# Redesigning a nanobody against an anti-sigma factor antagonist

The target was an anti-sigma factor antagonist from the Bacteroidota/Chlorobiota group, possibly a single domain of the full protein. Its binding site followed a strand and loop near the N-terminus and reached onto two helices, offering exposed backbone, small hydrophobic patches and several glutamates.

Target sequence: MHNPSVMSFSVEPLNAETVVIRVGKALDFRNAAEFKAICQEQVQNGVRNFILDFSETGILDSTGLGAIFSLYRQVSPRNGQVVFASVSRPVQVVVQLTRTYKVFRQFPTVEAAQEALQQT

Starting nanobody: DVQLVESGGGLVQPGGSLRLSCAASGDTSRINVMGWYRQAPGKQRELVATILSSGRTKYADSVKGRFTISRDNAKNTVYLQMNSLRPEDTAVYYCNAVKYESPVSFKNYWGQGTLVTVSS

Here is the predicted structure of the unmutated complex.
Amino acid sequence: MHNPSVMSFSVEPLNAETVVIRVGKALDFRNAAEFKAICQEQVQNGVRNFILDFSETGILDSTGLGAIFSLYRQVSPRNGQVVFASVSRPVQVVVQLTRTYKVFRQFPTVEAAQEALQQT
Amino acid sequence: DVQLVESGGGLVQPGGSLRLSCAASGDTSRINVMGWYRQAPGKQRELVATILSSGRTKYADSVKGRFTISRDNAKNTVYLQMNSLRPEDTAVYYCNAVKYESPVSFKNYWGQGTLVTVSS
Repeated sequence: MHNPSVMSFSVEPLNAETVVIRVGKALDFRNAAEFKAICQEQVQNGVRNFILDFSETGILDSTGLGAIFSLYRQVSPRNGQVVFASVSRPVQVVVQLTRTYKVFRQFPTVEAAQEALQQT
Repeated sequence: DVQLVESGGGLVQPGGSLRLSCAASGDTSRINVMGWYRQAPGKQRELVATILSSGRTKYADSVKGRFTISRDNAKNTVYLQMNSLRPEDTAVYYCNAVKYESPVSFKNYWGQGTLVTVSS
């Protein structure tokens, strides 16, 4: 199978400091570097709150999770947050096995995540 | 480039009302969200209200029910109607626009601010 799709992420700003990143089908060794670059650009633009939308995501590996922790380390000194929205069953297994739920809050929807971040 | 010009600030008694305006000029295509932020003396800048291109609005809890954000697309102008003003609403109010530069990147634009003083 040859799939030339390069763009798997999208970014939607909700305000000057908060973005939604739609992760797409996978976050893994194949695209973790692209994810890190996109997130780093957002941090440089003043974003400190990230909602990661996993609604279409079926694959998360250790390299992808490492990229998420890298983002967390960048924003937490600035009172920023990284939260998960719409986590699929396959990704939830990874989150449970790695105990990632101890670090990242999860919400059933992007809307719920946005409300929780607004109540700081 | 986008330029934002705020107007409508001033001195008002507690319980009074003010309407702030923010006129956007220049290349206003691809603006995704506009909003109002405020900074009181000795405090960090905080989100007051946002309006997305879809028309969806969000408000800080401290202003819900008292402030209304709206937009006139023909004039590229966003408004903040501030009712039932309190001394703690005293701040410099800043307009913000978030404009896409590409599908995965954006830039923040800020106005110079307009002072609102609520005092008896």

All structures and binding outcomes here were computed by a model, not measured. Residues are numbered sequentially along each chain, without an antibody numbering scheme.

At the start, the binder's CDR3 loop lay along target Val11 to Ala16, with its Phe106 also reaching target Val19, Gln42 and Val47. CDR1 touched target Pro13 and Leu14, while CDR2 met target Gln114, Glu115 and Gln118. Each candidate made changes to the baseline, meaning the best binder so far, and was compared with it.

## Lys58→Asn, Phe106→Ile and Asn108→Arg

Here's what Lys58→Asn, Phe106→Ile and Asn108→Arg did: they sharply lowered predicted affinity. The model could not place the binder reliably. Lys58's salt bridge to target Glu115, Phe106's broad hydrophobic contact and Asn108's hydrogen bonds to target Ala16 and Asn45 were all at stake, so no single cause stood out.

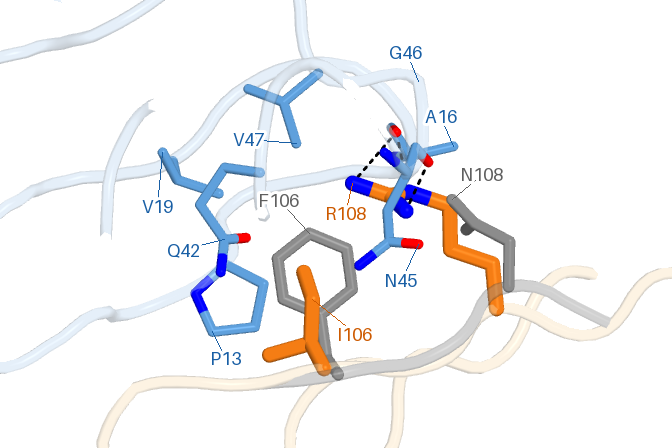
Phe106→Ile and Asn108→Arg near target Pro13, Ala16 and Asn45, with old side chains gray, new ones orange and target residues blue. Here and below, any dashes link polar atoms that lie close in one sampled model; only those that persist from model to model count as bonds in the text.

## Asn96→Ser, Val98→Ile and Ser105→Gly

Asn96→Ser, Val98→Ile and Ser105→Gly were evaluated together, and the prediction was strongly unfavorable. The larger Ile98 kept target Pro13 and added Asn15, while positions 96 and 105 lost their faint contacts. The binder's unchanged Asn108 also let go of target Ala16, which may have mattered more.

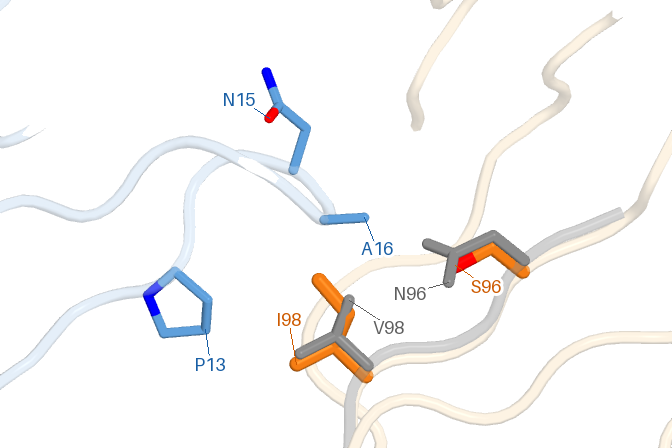
Val98→Ile and Asn96→Ser beside target Pro13, Asn15 and Ala16.

## Thr50→Pro, Leu52→Arg and Tyr59→Gly

Bearing Thr50→Pro, Leu52→Arg and Tyr59→Gly, the binder was predicted to bind less strongly. Arg52 traded a glancing contact with target Leu14 for a salt bridge to Glu12, but position 59 lost its backbone hydrogen bond to target Gln118. Proline and glycine may also have unsettled the strands flanking CDR2.

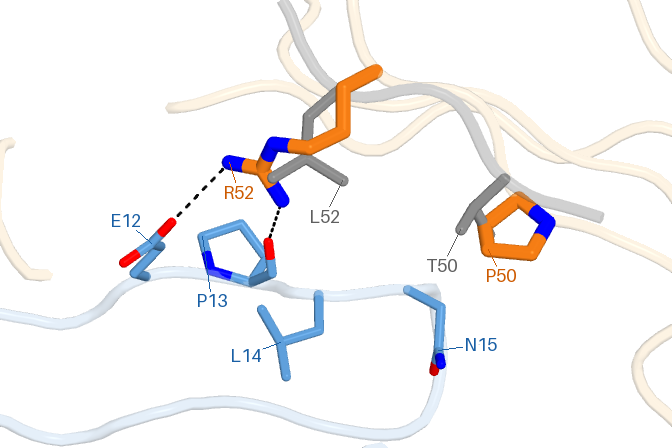
Leu52→Arg and Thr50→Pro near target Glu12, Leu14 and Asn15.

## Phe106→Leu and Asn108→Arg

For the Phe106→Leu and Asn108→Arg variant, modelled binding was far weaker than the baseline's. No dependable binding geometry emerged. Shrinking the ring while lengthening the nearby amide may have disturbed too much of this CDR3 at once.

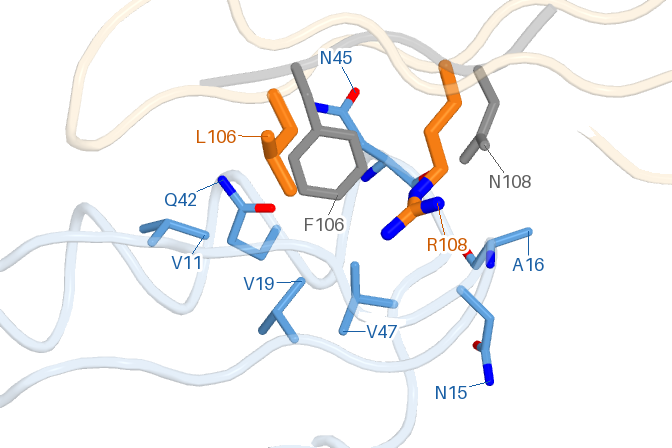
Phe106→Leu and Asn108→Arg with target Val11, Ala16, Val19 and Asn45.

## Thr50→Val, Tyr59→Asp and Ser105→Asn

After Thr50→Val, Tyr59→Asp and Ser105→Asn, the binder was expected to bind more loosely. Asn105 turned a marginal contact into hydrogen bonds with target Glu41 and Asn45. However, Val50 stayed peripheral and Asp59 lost the backbone bond to target Gln118, so extra hydrogen bonds did not ensure a better prediction.

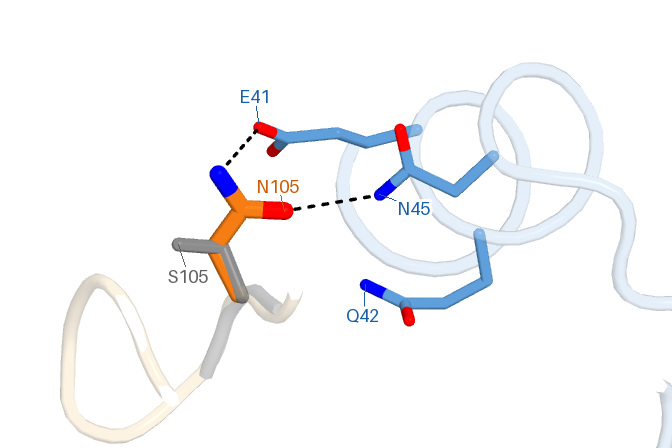
Ser105→Asn beside target Glu41, Gln42 and Asn45.

## Lys58→Tyr, Pro103→Ile and Asn108→Val

Lys58→Tyr, Pro103→Ile and Asn108→Val greatly reduced predicted affinity. Tyr58 exchanged the salt bridge for contacts with target Gln114 and Gln118, and Ile103 gained a backbone hydrogen bond to target Val11. Val108 still touched target Ala16, but its nonpolar side chain could not replace asparagine's hydrogen bonds, a plausible cost.

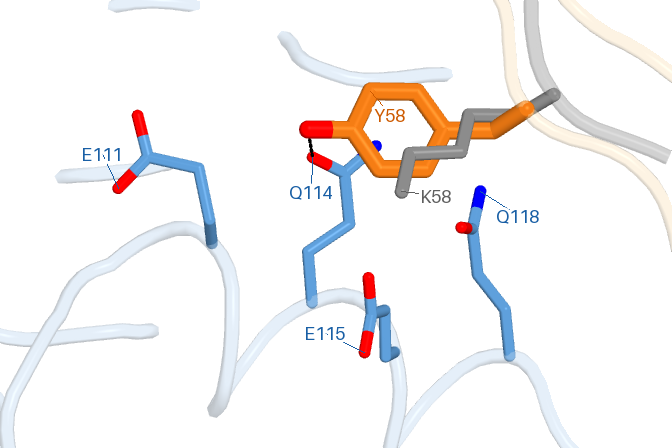
Lys58→Tyr with target Gln114, Glu115 and Gln118.

## Asn96→Gln, Phe106→Leu and Asn108→Val

The computed verdict on Asn96→Gln, Phe106→Leu and Asn108→Val was strongly unfavorable. The binder's position became uncertain, leaving no new contacts to interpret. Both the ring at 106 and the hydrogen-bonding side chain at 108 were gone.

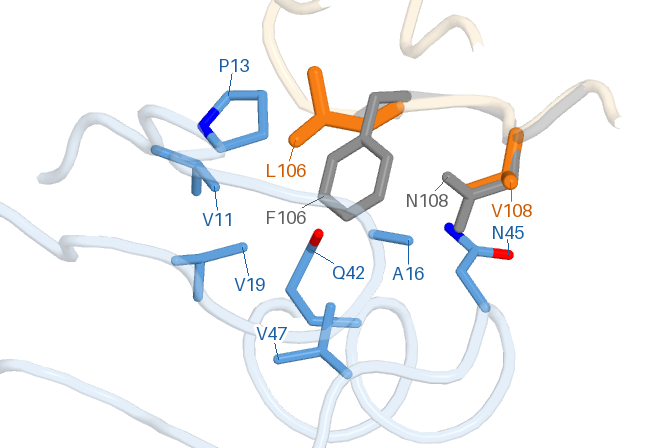
Phe106→Leu and Asn108→Val, laid onto the earlier design's pose, near target Val11, Pro13 and Ala16.

## Lys58→Asn and Phe106→Gln

With Lys58→Asn and Phe106→Gln, the binder held the target less strongly in the model. Asn58 hydrogen-bonded to target Gln114 but gave up the salt bridge. Gln106 retained only target Pro13 from phenylalanine's wide footprint, suggesting that a polar amide suited this hydrophobic patch poorly. The binder's Asn108 also lost its bond to target Ala16.

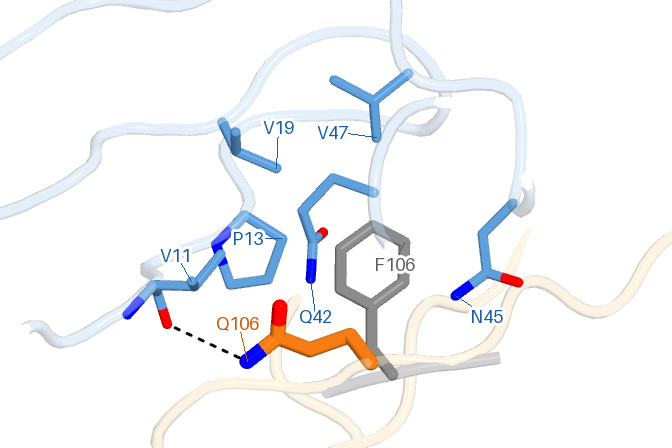
Phe106→Gln among target Val11, Pro13, Val19 and Val47.

## Lys58→Thr, Glu101→Leu and Asn108→Ile

The variant with Lys58→Thr, Glu101→Leu and Asn108→Ile fell far below the baseline in predicted binding. Thr58 lost the salt bridge and only grazed the target, and position 101 stayed out of contact. Like valine, Ile108 rested against target Ala16 without hydrogen-bonding to it.

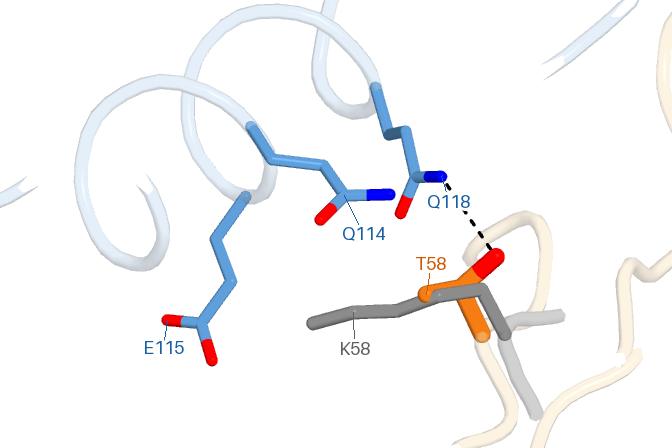
Lys58→Thr near target Gln114, Glu115 and Gln118.

## Arg56→Gln, Asn96→Ser and Pro103→Gln

After Arg56→Gln, Asn96→Ser and Pro103→Gln, expected binding was much looser. Gln103 reached target Ser10 and paired its backbone with Val11, while Ser96 remained marginal. Arg56's hydrogen bond to target Gln114 disappeared, as did Tyr59's to Gln118, so a weakened CDR2 contact may have contributed.

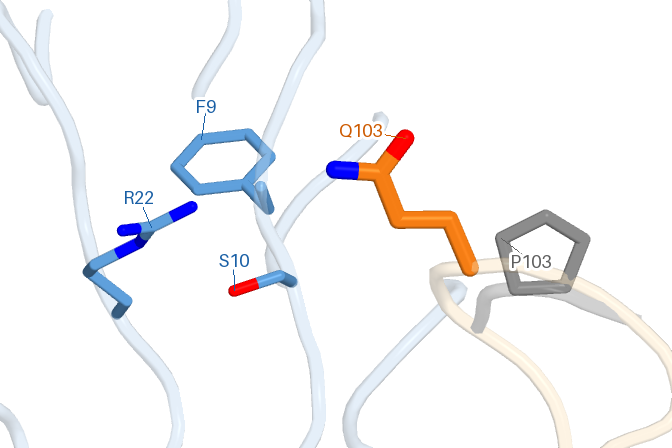
Pro103→Gln with target Phe9, Ser10 and Arg22.

## Leu52→Pro, Tyr59→Leu and Pro103→Asn

Leu52→Pro, Tyr59→Leu and Pro103→Asn left predicted affinity about the same. Positions 52 and 59 lost touch with target Leu14 and Gln118, while Asn103 gained a backbone hydrogen bond to target Val11. Gains and losses may have cancelled, and the starting design remained the baseline.

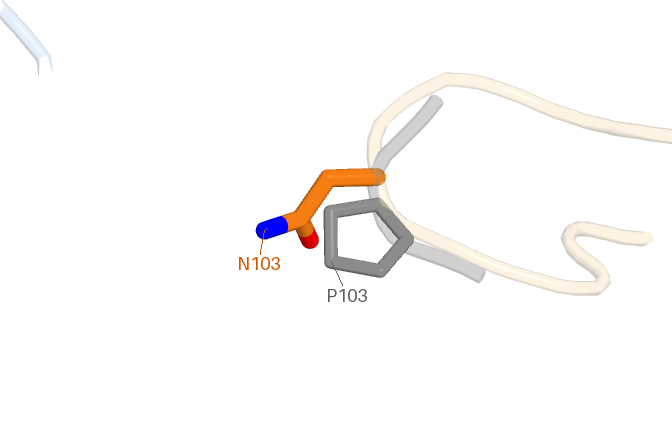
Pro103→Asn, with no target residue close enough to be drawn.

## Val33→Leu, Arg56→Ile and Lys58→Gly

Val33→Leu, Arg56→Ile and Lys58→Gly were assessed together, and the prediction was very unfavorable. The model found no convincing arrangement for the complex. Both CDR2 side chains that bonded to the target's C-terminal helix were gone, and leucine may have crowded the spot where Val33 met target Leu14.

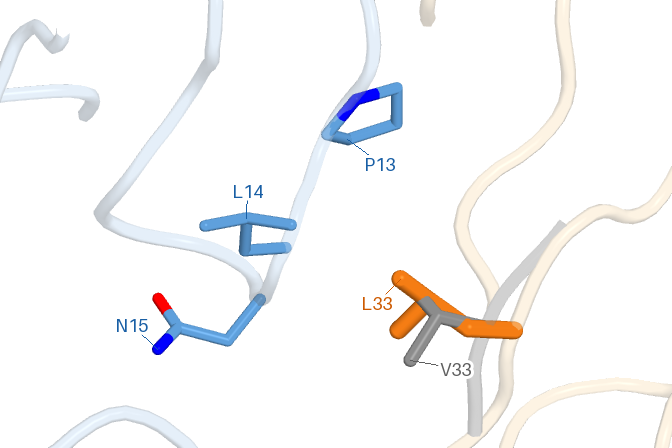
Val33→Leu beside target Pro13, Leu14 and Asn15.

## Asn32→Lys, Tyr100→Arg and Pro103→Arg

Carrying Asn32→Lys, Tyr100→Arg and Pro103→Arg, the binder was predicted to bind more strongly. Lys32 still touched target Pro13, though without asparagine's hydrogen bond. Arg100 replaced tyrosine's contacts at target Val11 and Pro13 with a salt bridge to Glu12. Arg103 hydrogen-bonded to the backbone of target Phe9, where proline had only brushed Val11.

Arginine's long, charged side chain plausibly suited this mix of acid and exposed backbone, though no change was tested alone. All three entered the baseline.

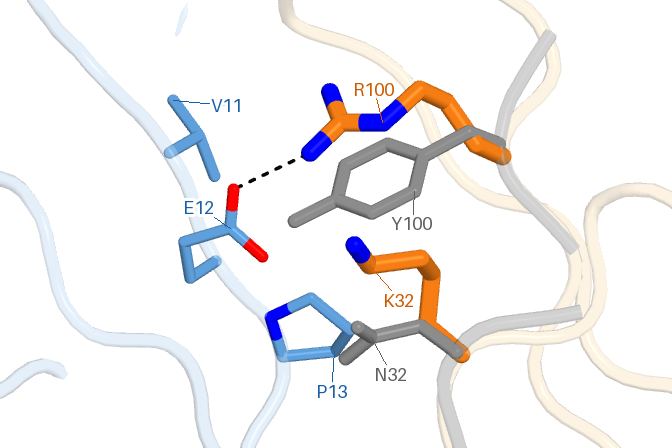
Tyr100→Arg and Asn32→Lys with target Val11, Glu12 and Pro13.

## Lys58→Asn and Asn108→Arg

The Lys58→Asn and Asn108→Arg variant bound more strongly than the new baseline in the model. Asn58 replaced salt bridges to target Glu111 and Glu115 with hydrogen bonds to Gln114 and Glu115, and the binder's Arg56 regained target Gln114. Arg108 kept the bond to target Ala16's backbone but lost Asn45.

Both changes were carried forward. Each had appeared in weaker candidates, always alongside a change at 106 and before the previous three changes, so context apparently mattered.

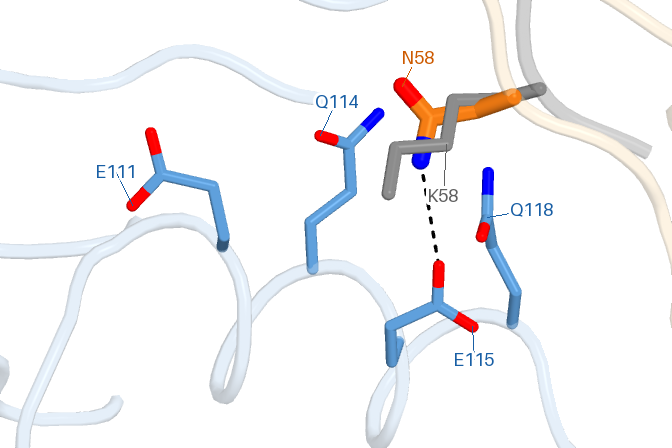
Lys58→Asn with target Glu111, Gln114, Glu115 and Gln118.

## Arg56→Lys, Asn58→Gln and Arg103→Thr

After Arg56→Lys, Asn58→Gln and Arg103→Thr, the binder was expected to hold less tightly. Lys56 and Gln58 both lost hydrogen bonds to target Gln114, despite their similar chemistry to the residues they replaced. Thr103 paired its backbone with target Val11 but surrendered arginine's bond to Phe9 and a salt bridge to Glu34.

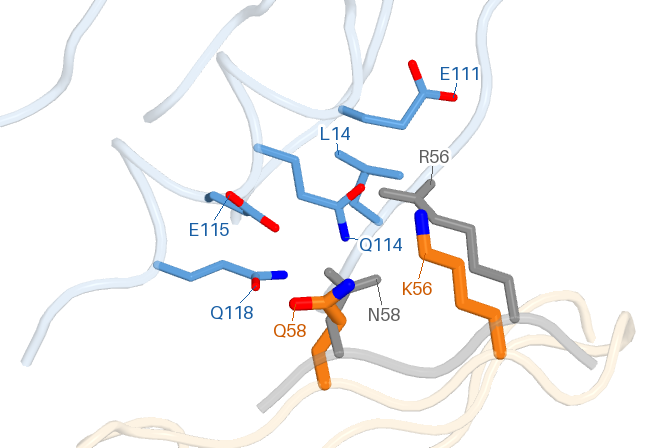
Asn58→Gln and Arg56→Lys near target Glu111, Gln114 and Glu115.

## Val33→Gln and Asn96→Val

Val33→Gln and Asn96→Val steeply lowered predicted affinity. The binder could no longer be placed with confidence. Val33 had sat against target Pro13, Leu14 and Asn15, where glutamine, like leucine, may have been too long. The change at 96, near target Ala16, could equally have been responsible.

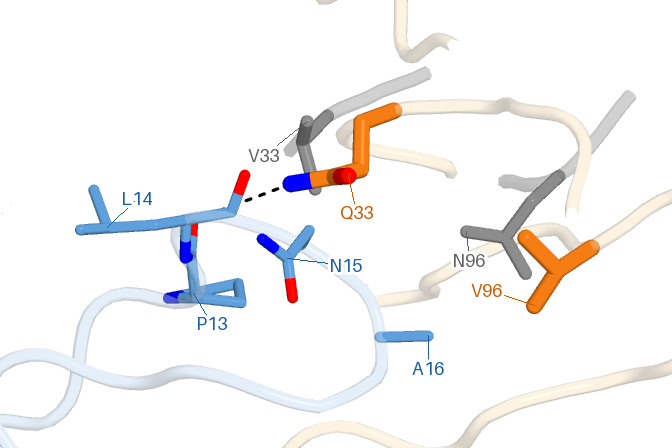
Val33→Gln and Asn96→Val along target Pro13, Leu14, Asn15 and Ala16.

## Asn58→His, Arg100→Lys and Arg108→Ser

For Asn58→His, Arg100→Lys and Arg108→Ser, the computed effect was unfavorable. His58 touched target Gln114 and Gln118 without asparagine's hydrogen bonds. Lys100 lost both target Glu12 and the Val11 backbone, suggesting that positive charge alone could not replace arginine. Ser108 seemed too short to bond to target Ala16.

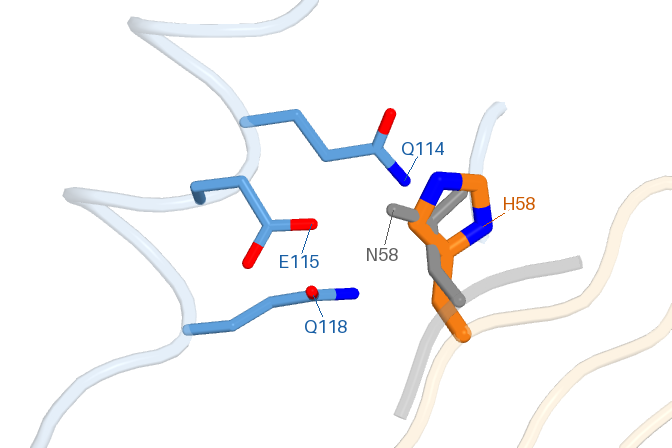
Asn58→His beside target Gln114, Glu115 and Gln118.

## Val33→Gly, Phe106→Leu and Arg108→Gln

Bearing Val33→Gly, Phe106→Leu and Arg108→Gln, the binder was predicted to bind more strongly. Gly33 gave up valine's contacts. Leu106 covered target Val11 and Pro13, as phenylalanine had in this baseline, and restored a backbone hydrogen bond to Asn45. Gln108 kept the bond to target Ala16 and also nestled against it.

The binder's Arg103 and Val104 gained contacts along target Phe9 to Val11, perhaps because smaller side chains let CDR3 settle closer. All three changes were kept.

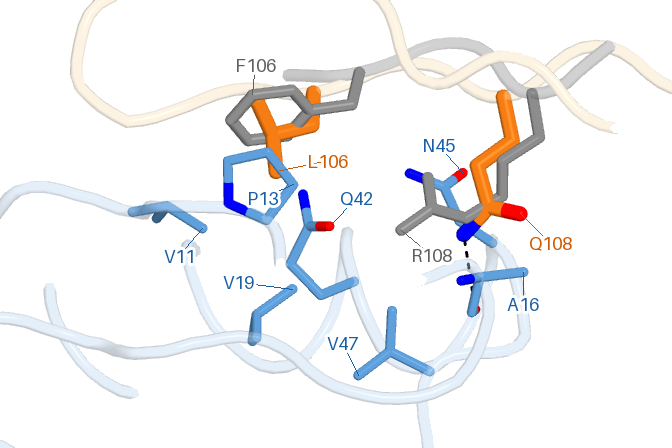
Phe106→Leu and Arg108→Gln with target Val11, Pro13, Ala16 and Asn45.

## The resulting design

That candidate was the best overall, with a confidently modelled interface and far stronger predicted binding than the start. It carried Asn32→Lys, Val33→Gly, Lys58→Asn, Tyr100→Arg, Pro103→Arg, Phe106→Leu and Asn108→Gln.

Final sequence: DVQLVESGGGLVQPGGSLRLSCAASGDTSRIKGMGWYRQAPGKQRELVATILSSGRTNYADSVKGRFTISRDNAKNTVYLQMNSLRPEDTAVYYCNAVKRESRVSLKQYWGQGTLVTVSS

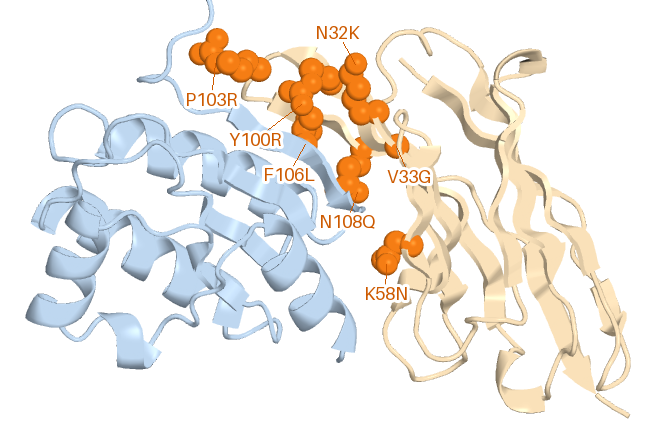
The whole final complex, with the target pale blue, the binder pale orange and side chains that differ from the start as orange spheres.

## What this target wants from a binder

The predictions favored a CDR3 that followed the target from Phe9 to Ala16. Arginine at binder position 100 engaged target Glu12 and the Val11 backbone, and arginine at 103 reached the Phe9 backbone. Hydrophobic side chains at 98, 104 and 106 covered target Phe9, Val11, Pro13 and Ile38.

Position 108 did best with a side chain able to hydrogen-bond to target Ala16's backbone: asparagine, arginine or glutamine. The binder's framework Tyr37 and Trp110 met the same alanine. In CDR2, the improved designs came to use asparagine at 58 against the target's glutamine-bearing C-terminal helix.

The predictions discouraged valine, isoleucine or serine at 108, glutamine at 106, side chains larger than valine at 33, and replacing Arg56, Asn96 or Arg100. Since every change came with others, these were trends rather than isolated effects. Leucine at 106 and arginine at 108 each appeared in both weaker and stronger predicted binders, so they are best judged together with the rest of the loop.